The target is a ketosteroid isomerase homolog from Actinomycetes. The site addressed here draws on a helix, several strands and neighboring loops, and mixes nonpolar side chains with polar and acidic ones.

Target sequence: MTPQQAADRLLAAFAAHDTAGYFACFAGDATFLFHTTPGLLRSRSDYEQLWYGWESDGFRVLSCTSSDQDMRVYGDTAIFTHSVRTIVFSDGAEQTLTERETIVFRHDGDQWLAVHEHLSGDPS

The binder is a nanobody (VHH) that starts as: QVQLQESGGGLVQAGGSLRLSCATSTHIFNYYAMAWFRQAPGKEREFVAVLHPPDDRTDYANSVKNRFTISRDNAKNTVYLQMNSLKPEDTAVYYCAARLGPYSTLLENGFRNWGQGTQVTVSS

Here is the predicted structure of the unmutated complex.
Amino acid sequence: MTPQQAADRLLAAFAAHDTAGYFACFAGDATFLFHTTPGLLRSRSDYEQLWYGWESDGFRVLSCTSSDQDMRVYGDTAIFTHSVRTIVFSDGAEQTLTERETIVFRHDGDQWLAVHEHLSGDPS
Amino acid sequence: QVQLQESGGGLVQAGGSLRLSCATSTHIFNYYAMAWFRQAPGKEREFVAVLHPPDDRTDYANSVKNRFTISRDNAKNTVYLQMNSLKPEDTAVYYCAARLGPYSTLLENGFRNWGQGTQVTVSS
């Protein structure tokens, strides 16, 4: 598996709202920094619990389009950056979001797992 | 899901003040958007105020701006509505509502967790 294949798998799972497939892309010790949540999420399990709460309140990803991708490999670490245009159902309505994201991957056996995600809003 | 219990309603003269409280039963209180809605007899339920994570940004209905203040105490898992300069048209049942979705709107149908309501009556 290449880092690009890992990024493609993660993006496809997210775009399809494939919860099991999406979280399988992360290491258990992954950390997350989202502009929409307070503080740092310090494990995959912490993010999973929040995501299940979002789902129970009606959150769904309807589509996600990635652009301006850049992948840089530094030994067993890869840094992926991209812009995303995401359509979600949240708060009883469809919302279109333009965001920028960094995902850090770590080489782990025969695969690359995400160990950090930083999601920021796009200036507008 | 989160349990919500409002208190602090009652009868007050026009020009007076009242503080509503909404206690919650969740250890992830700071991830929730917390809102107050109200419903006067014979009217649709309407938005009053909302407090958004992560930075506690607030929004208000135009009819209550500069008179009402929403706040929260994360240590007590409680949201408040301070109501000043009360008017007879503020008479309503006030509902606390909570939402865990990652992206916020002011839409009532985005909130899935509701309290039972507390009556506020403003006499002339």

Residues are numbered sequentially along each chain, not by an antibody scheme. All structures and changes in binding described here are computed predictions, not experimental observations.

At the start, the binder's CDR1 and CDR2 loops meet the target around Thr37 and Pro38, while CDR3 reaches target residues including Trp54, Asp57, Asp91 and Glu99. Each design is made from the incumbent, the best design so far, and compared with it.

What happens when A98T and G101I enlarge two small CDR3 residues? The design ranks about the same, and the starting sequence stays the incumbent. Binder position 98 has no lasting contact either way. Gly101 only grazes the target's Trp54 and Ser90, whereas isoleucine rests against target Pro38 and makes a backbone hydrogen bond to Trp54. The nanobody shifts, gaining CDR1 contacts but losing packing at its Pro54 and Arg99, so the changes may cancel.

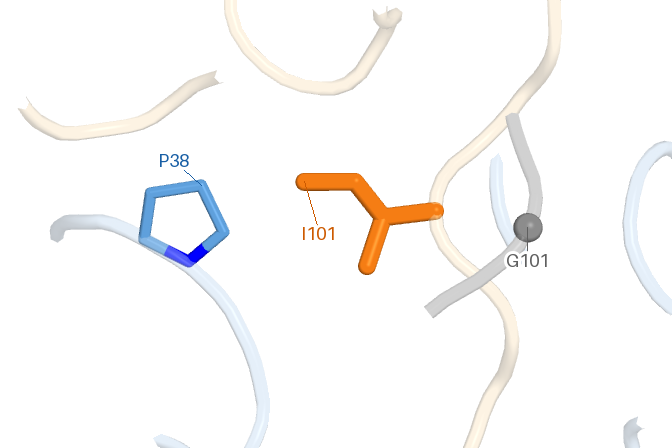
G101I is shown with the old binder laid onto the new pose, the old side chain gray, the new one orange and target Pro38 blue. Throughout, dashed lines are the polar contacts of just the one model drawn; some don't hold up in repeat predictions, and the text doesn't count them.

How do R99K and S104A, both in CDR3, fare? They come out ahead in the prediction, and this design becomes the incumbent. Lysine keeps arginine's packing and salt bridge with target Asp91, while alanine gives up serine's faint contact with target Gln95. Binder Leu100 also loses its packing against target Leu50. These contacts do not explain the gain, and neither mutation can be credited alone.

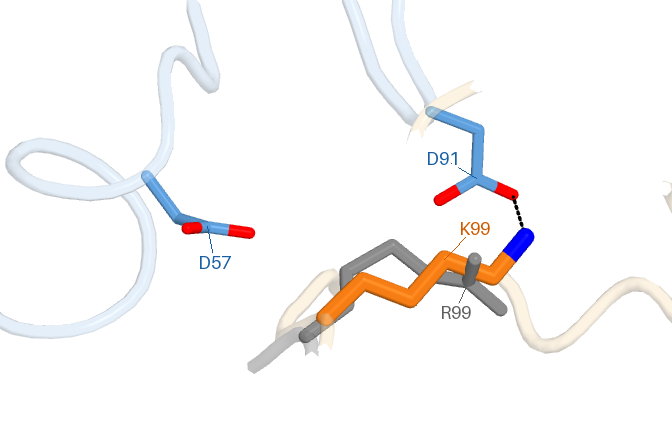
R99K is shown beside target Asp57 and Asp91.

What follows from Y31W in CDR1 with K99E in CDR3? The result is a large predicted loss, so the incumbent stands. Binder Tyr31 had nestled among the target's Thr37, Pro38, Leu41 and Leu50, and Lys99 had paired with target Asp91. The variant cannot be placed reliably. Glutamate would plausibly repel Asp91, and tryptophan may crowd the tyrosine's patch, but their effects cannot be separated.

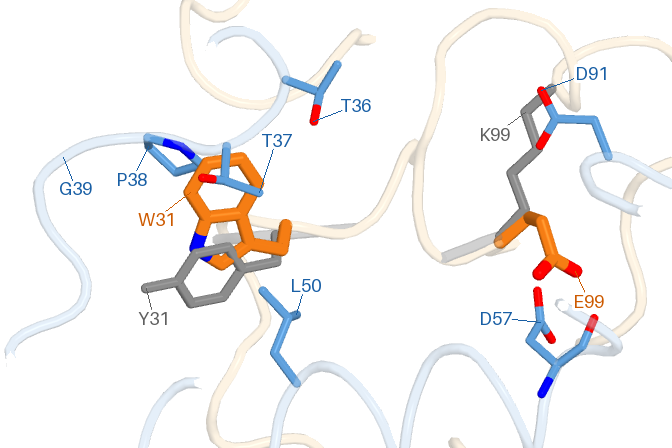
Y31W and K99E are laid onto the earlier pose, near target Thr37, Pro38, Leu50 and Asp91.

Does I28L, which moves a side-chain branch in CDR1, make a difference? It ranks better and is carried forward. Isoleucine only brushes the target's Gln49 and Leu50, whereas leucine packs against Leu50. Since the two are equal in size and both nonpolar, the likely advantage is shape: branching farther from the backbone seems to suit this face of the helix.

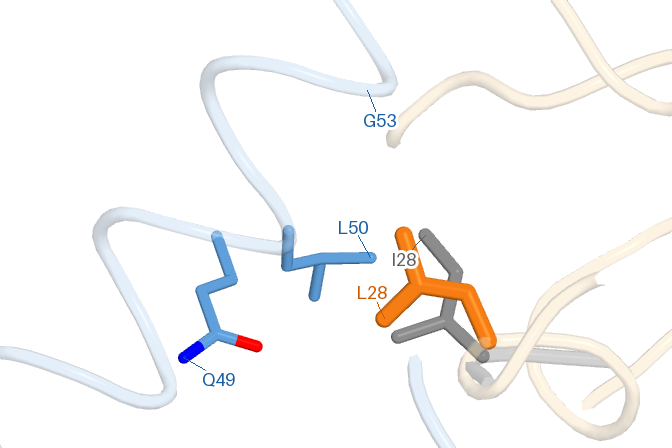
I28L appears with target Gln49, Leu50 and Gly53.

What does Y103R do in CDR3? It is computed to be unfavorable and is not kept. Tyrosine lies against the target's Thr36, Val88, Leu97 and Glu99 and hydrogen bonds to Glu99. Arginine forms a salt bridge with that glutamate and packs against target Trp54 and Phe59 instead. New backbone bonds appear elsewhere, but binder Leu100 lets go of target Asp57. A charge pair apparently does not make up for the ring's fit and the disturbed neighbors.

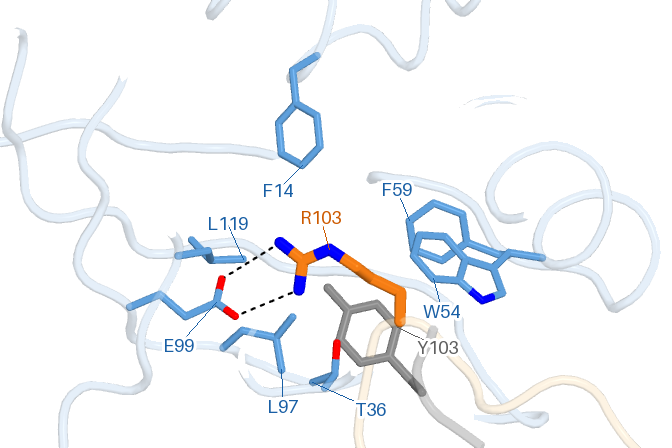
Y103R is shown with the old binder laid onto the new pose, among target Trp54, Phe59, Leu97 and Glu99.

How does an acidic side chain fare in CDR3 with L100E? The prediction is essentially level, and the incumbent remains. Glutamate keeps leucine's contacts with target Gly53 and Asp57, including the backbone bond, and trades packing against Trp54 for a hydrogen bond to target Ser56. Other contacts come and go. The backbone bond may matter more here than the side chain.

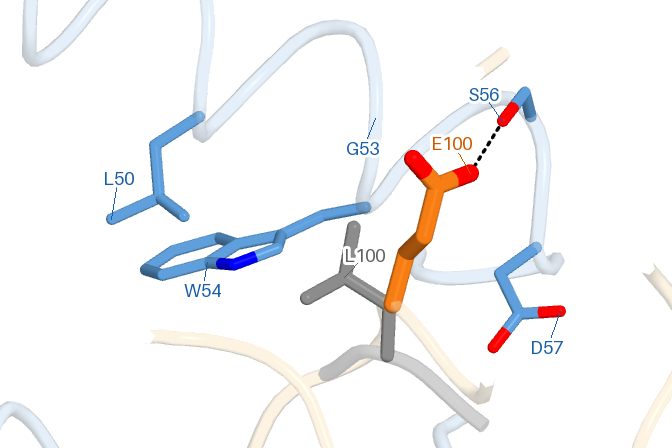
L100E is drawn with target Gly53, Trp54, Ser56 and Asp57.

What if two prolines are replaced, by P54M in CDR2 and P102Y in CDR3? This design is a far poorer predicted binder and is set aside. Binder Pro54 covers target Thr36, Thr37 and Pro38, while methionine retains only Thr37. Tyr102 keeps the proline's contacts with target Trp54 and Phe59 and adds Val88 and Leu97, but loses the backbone bond to Thr36. Binder Leu100 also parts from target Asp57. Either proline may help hold its loop in shape.

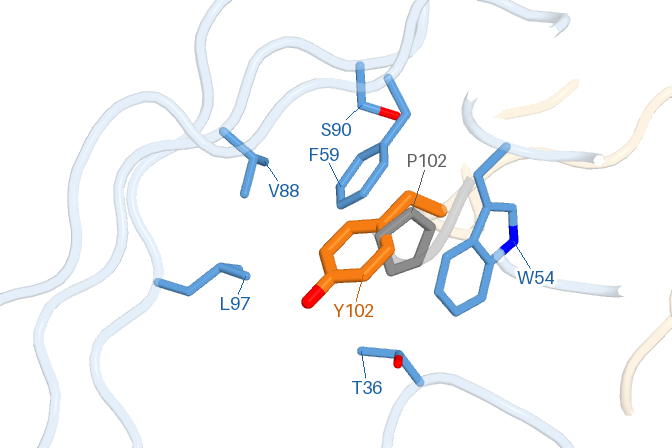
P102Y is shown among target Thr36, Trp54, Phe59, Val88 and Leu97.

Where does P54D in CDR2, together with N113S in CDR3, place a design? It ranks far worse, leaving the incumbent unchanged. The mutations remove the proline lying along target Thr36 to Pro38 and an asparagine that hydrogen bonds to target Asp57. No dependable pose emerges. Burying a charge against that loop could be costly, though the shorter serine may contribute too.

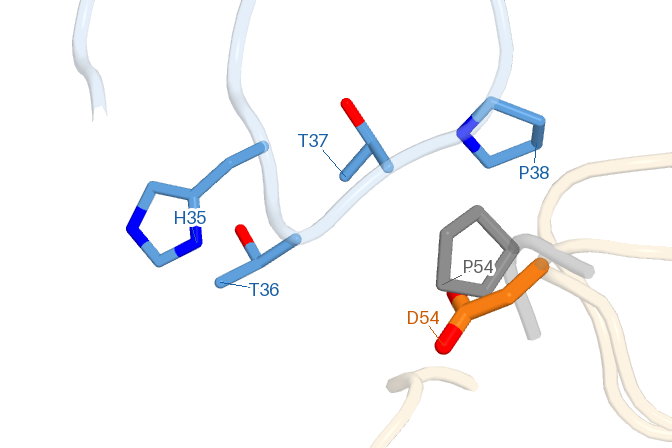
P54D appears beside target His35, Thr36, Thr37 and Pro38.

What is the effect of K99H and Y103F in CDR3? The pair comes out far behind in the prediction and is dropped. Histidine offers target Asp91 a hydrogen bond in place of lysine's salt bridge. Phenylalanine still contacts target Val88 and Leu97 but, lacking a hydroxyl, loses the bond to Glu99. Backbone bonds to target Asp57 and Thr36 also disappear. Poorer pairing with either acid, Asp91 or Glu99, could underlie the loss.

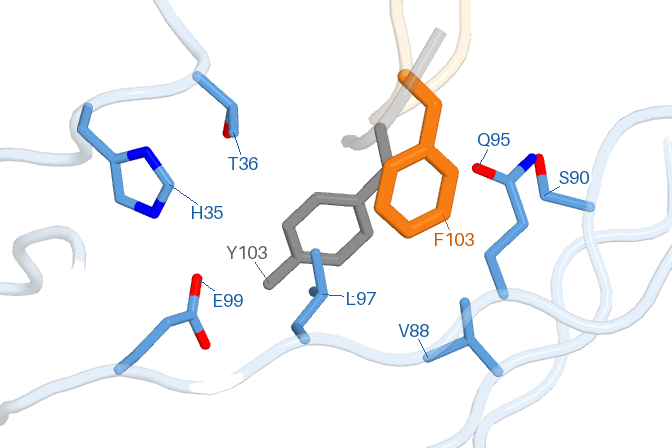
Y103F is drawn with target Val88, Ser90, Gln95, Leu97 and Glu99.

How does G101I behave alongside its CDR3 neighbor P102S? The combination is computed to be strongly unfavorable, and the incumbent holds. Isoleucine replaces glycine's glancing contacts with packing against target Thr37 and a backbone bond to Trp54. Serine bonds to target Asp91, abandoning the proline's place against Trp54 and Phe59, and the nanobody shifts. Because G101I was tolerated earlier, suspicion falls on P102S, although the backgrounds differ.

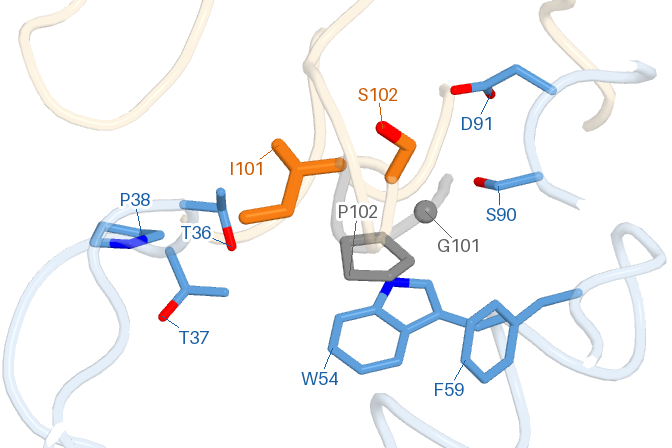
P102S and G101I are shown near target Thr37, Trp54, Phe59 and Asp91.

What comes of adding rings to CDR3 through T105H and N113Y? A large predicted loss follows, so neither is kept. Binder Thr105 bonds to target Asp91 through both backbone and side chain, whereas histidine leans on target Thr36 instead. Tyr113 preserves asparagine's bond to target Asp57 and adds packing there. The missing Asp91 bonds are the likelier cause, though this pairing cannot prove it.

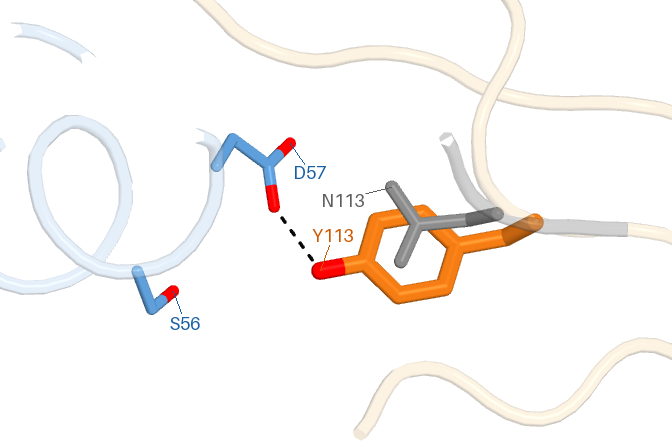
N113Y appears next to target Ser56 and Asp57.

How does the nanobody respond to Y31D in CDR1 and R112L in CDR3? It ranks far worse, and the incumbent stays. Tyr31 had covered the target's patch around Pro38 and Leu50, while Arg112 had rested against target Asp57 and bonded to its backbone. With no trustworthy pose, the explanation is tentative: aspartate is a poor substitute for a broad ring, and both mutations make the binder more negative near an acidic site.

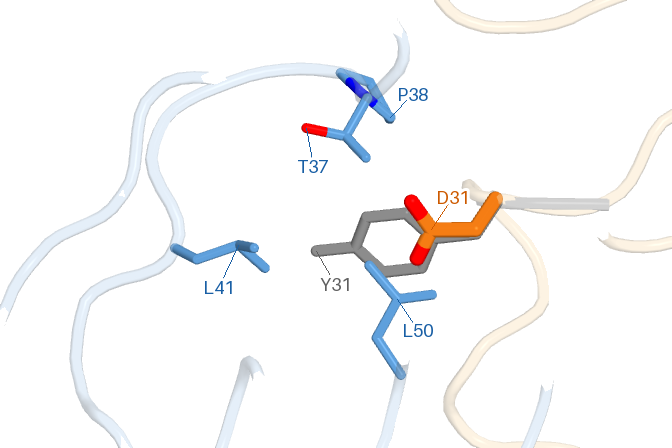
Y31D is shown with target Thr37, Pro38, Leu41 and Leu50.

What about N109R and G110A in CDR3? They yield a poorer predicted binder and are not retained. Both original residues only skim target Asp91. Arginine likewise just grazes Asp91 and Gly92, forming no salt bridge, while alanine packs against Asp91. Meanwhile, binder Leu28 and Leu100 lose packing against target Leu50 and Asp57, respectively, which may outweigh the added contact.

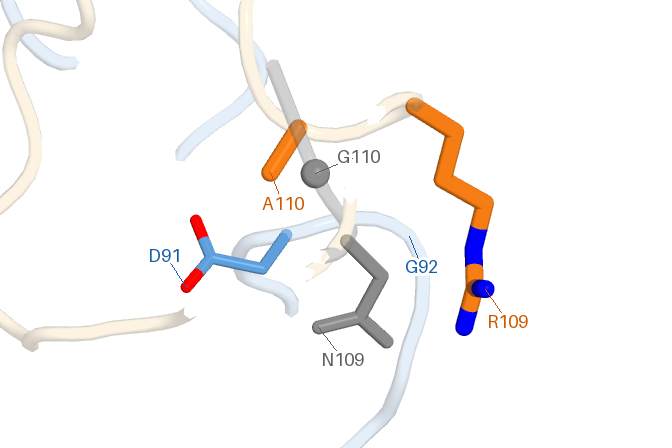
G110A and N109R are drawn beside target Asp91 and Gly92.

What happens when Y103R is joined by R112F in CDR3? The design falls far behind the incumbent in the prediction and is discarded. Arg103 again exchanges tyrosine's packing on the target strands for contact with Trp54 and a salt bridge to Glu99. Phe112 loses arginine's hold on target Asp57 without finding another partner, and the pose moves. Since Y103R alone costs less, R112F appears to add to the loss.

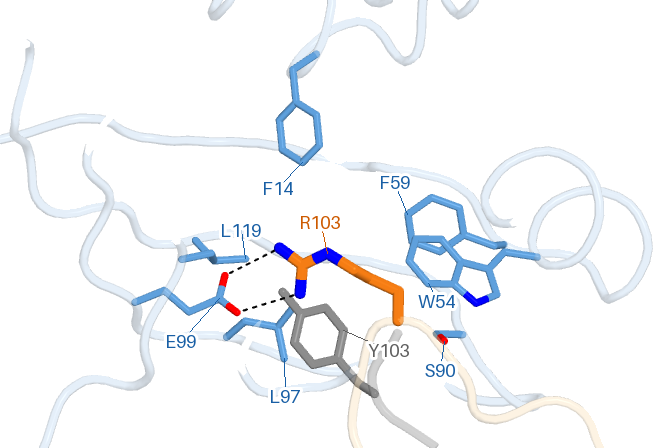
Y103R appears among target Trp54, Phe59, Leu97 and Glu99.

How do H27R in CDR1 and L106K in CDR3 compare with the incumbent? They bring a predicted gain, and both are kept. Arginine gives up histidine's hydrogen bond to target Gln49. Lysine makes a backbone bond to target Asp91, where leucine had no stable contact. Binder Ala104 and Asn109 now pack against Asp91, and Pro102 switches its backbone bond from target Thr36 to Ser90. A closer fit around Asp91 and added positive charge may both help, but neither mutation is isolated.

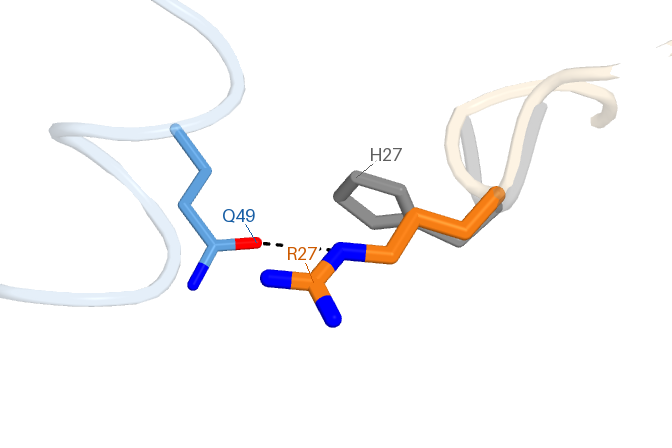
H27R is shown beside target Gln49.

The best design overall carries H27R, I28L, R99K, S104A and L106K. It ranks far better than the start, and its interface is predicted with confidence.

Its sequence is: QVQLQESGGGLVQAGGSLRLSCATSTRLFNYYAMAWFRQAPGKEREFVAVLHPPDDRTDYANSVKNRFTISRDNAKNTVYLQMNSLKPEDTAVYYCAAKLGPYATKLENGFRNWGQGTQVTVSS

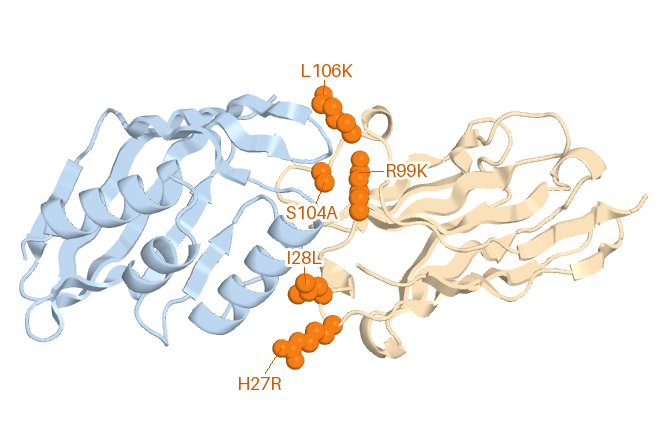
The whole final complex is shown with the target pale blue, the binder pale orange and side chains that differ from the start as orange spheres.

The predictions favor a binder whose CDR3 surrounds target Asp91, with a positive side chain at position 99 and hydrogen bonds from Thr105, Lys106 and Asn109, the first two through the backbone. At binder position 103 they favor tyrosine, which combines nonpolar packing with a bond to target Glu99. Binder position 100 accepts leucine or glutamate, both preserving the backbone bond to target Asp57.

Elsewhere, the favored side chains supply nonpolar fit: Leu28 against target Leu50, Tyr31 across the target's Pro38 and Leu41 patch, Pro54 along target Thr36 to Pro38, and Pro102 against target Trp54 and Phe59. Of these four binder positions, only 28 is tested by a lone mutation, so the other preferences are less certain.

The predictions disfavor arginine at binder position 103 and, on the evidence of paired mutations, acids at 31, 54 or 99 and replacements for Pro54, Pro102, Thr105 or Arg112. Positive charge alone is not enough at this acidic site: the designs predicted to bind better keep their aromatic and proline packing as well as the salt bridge to target Asp91.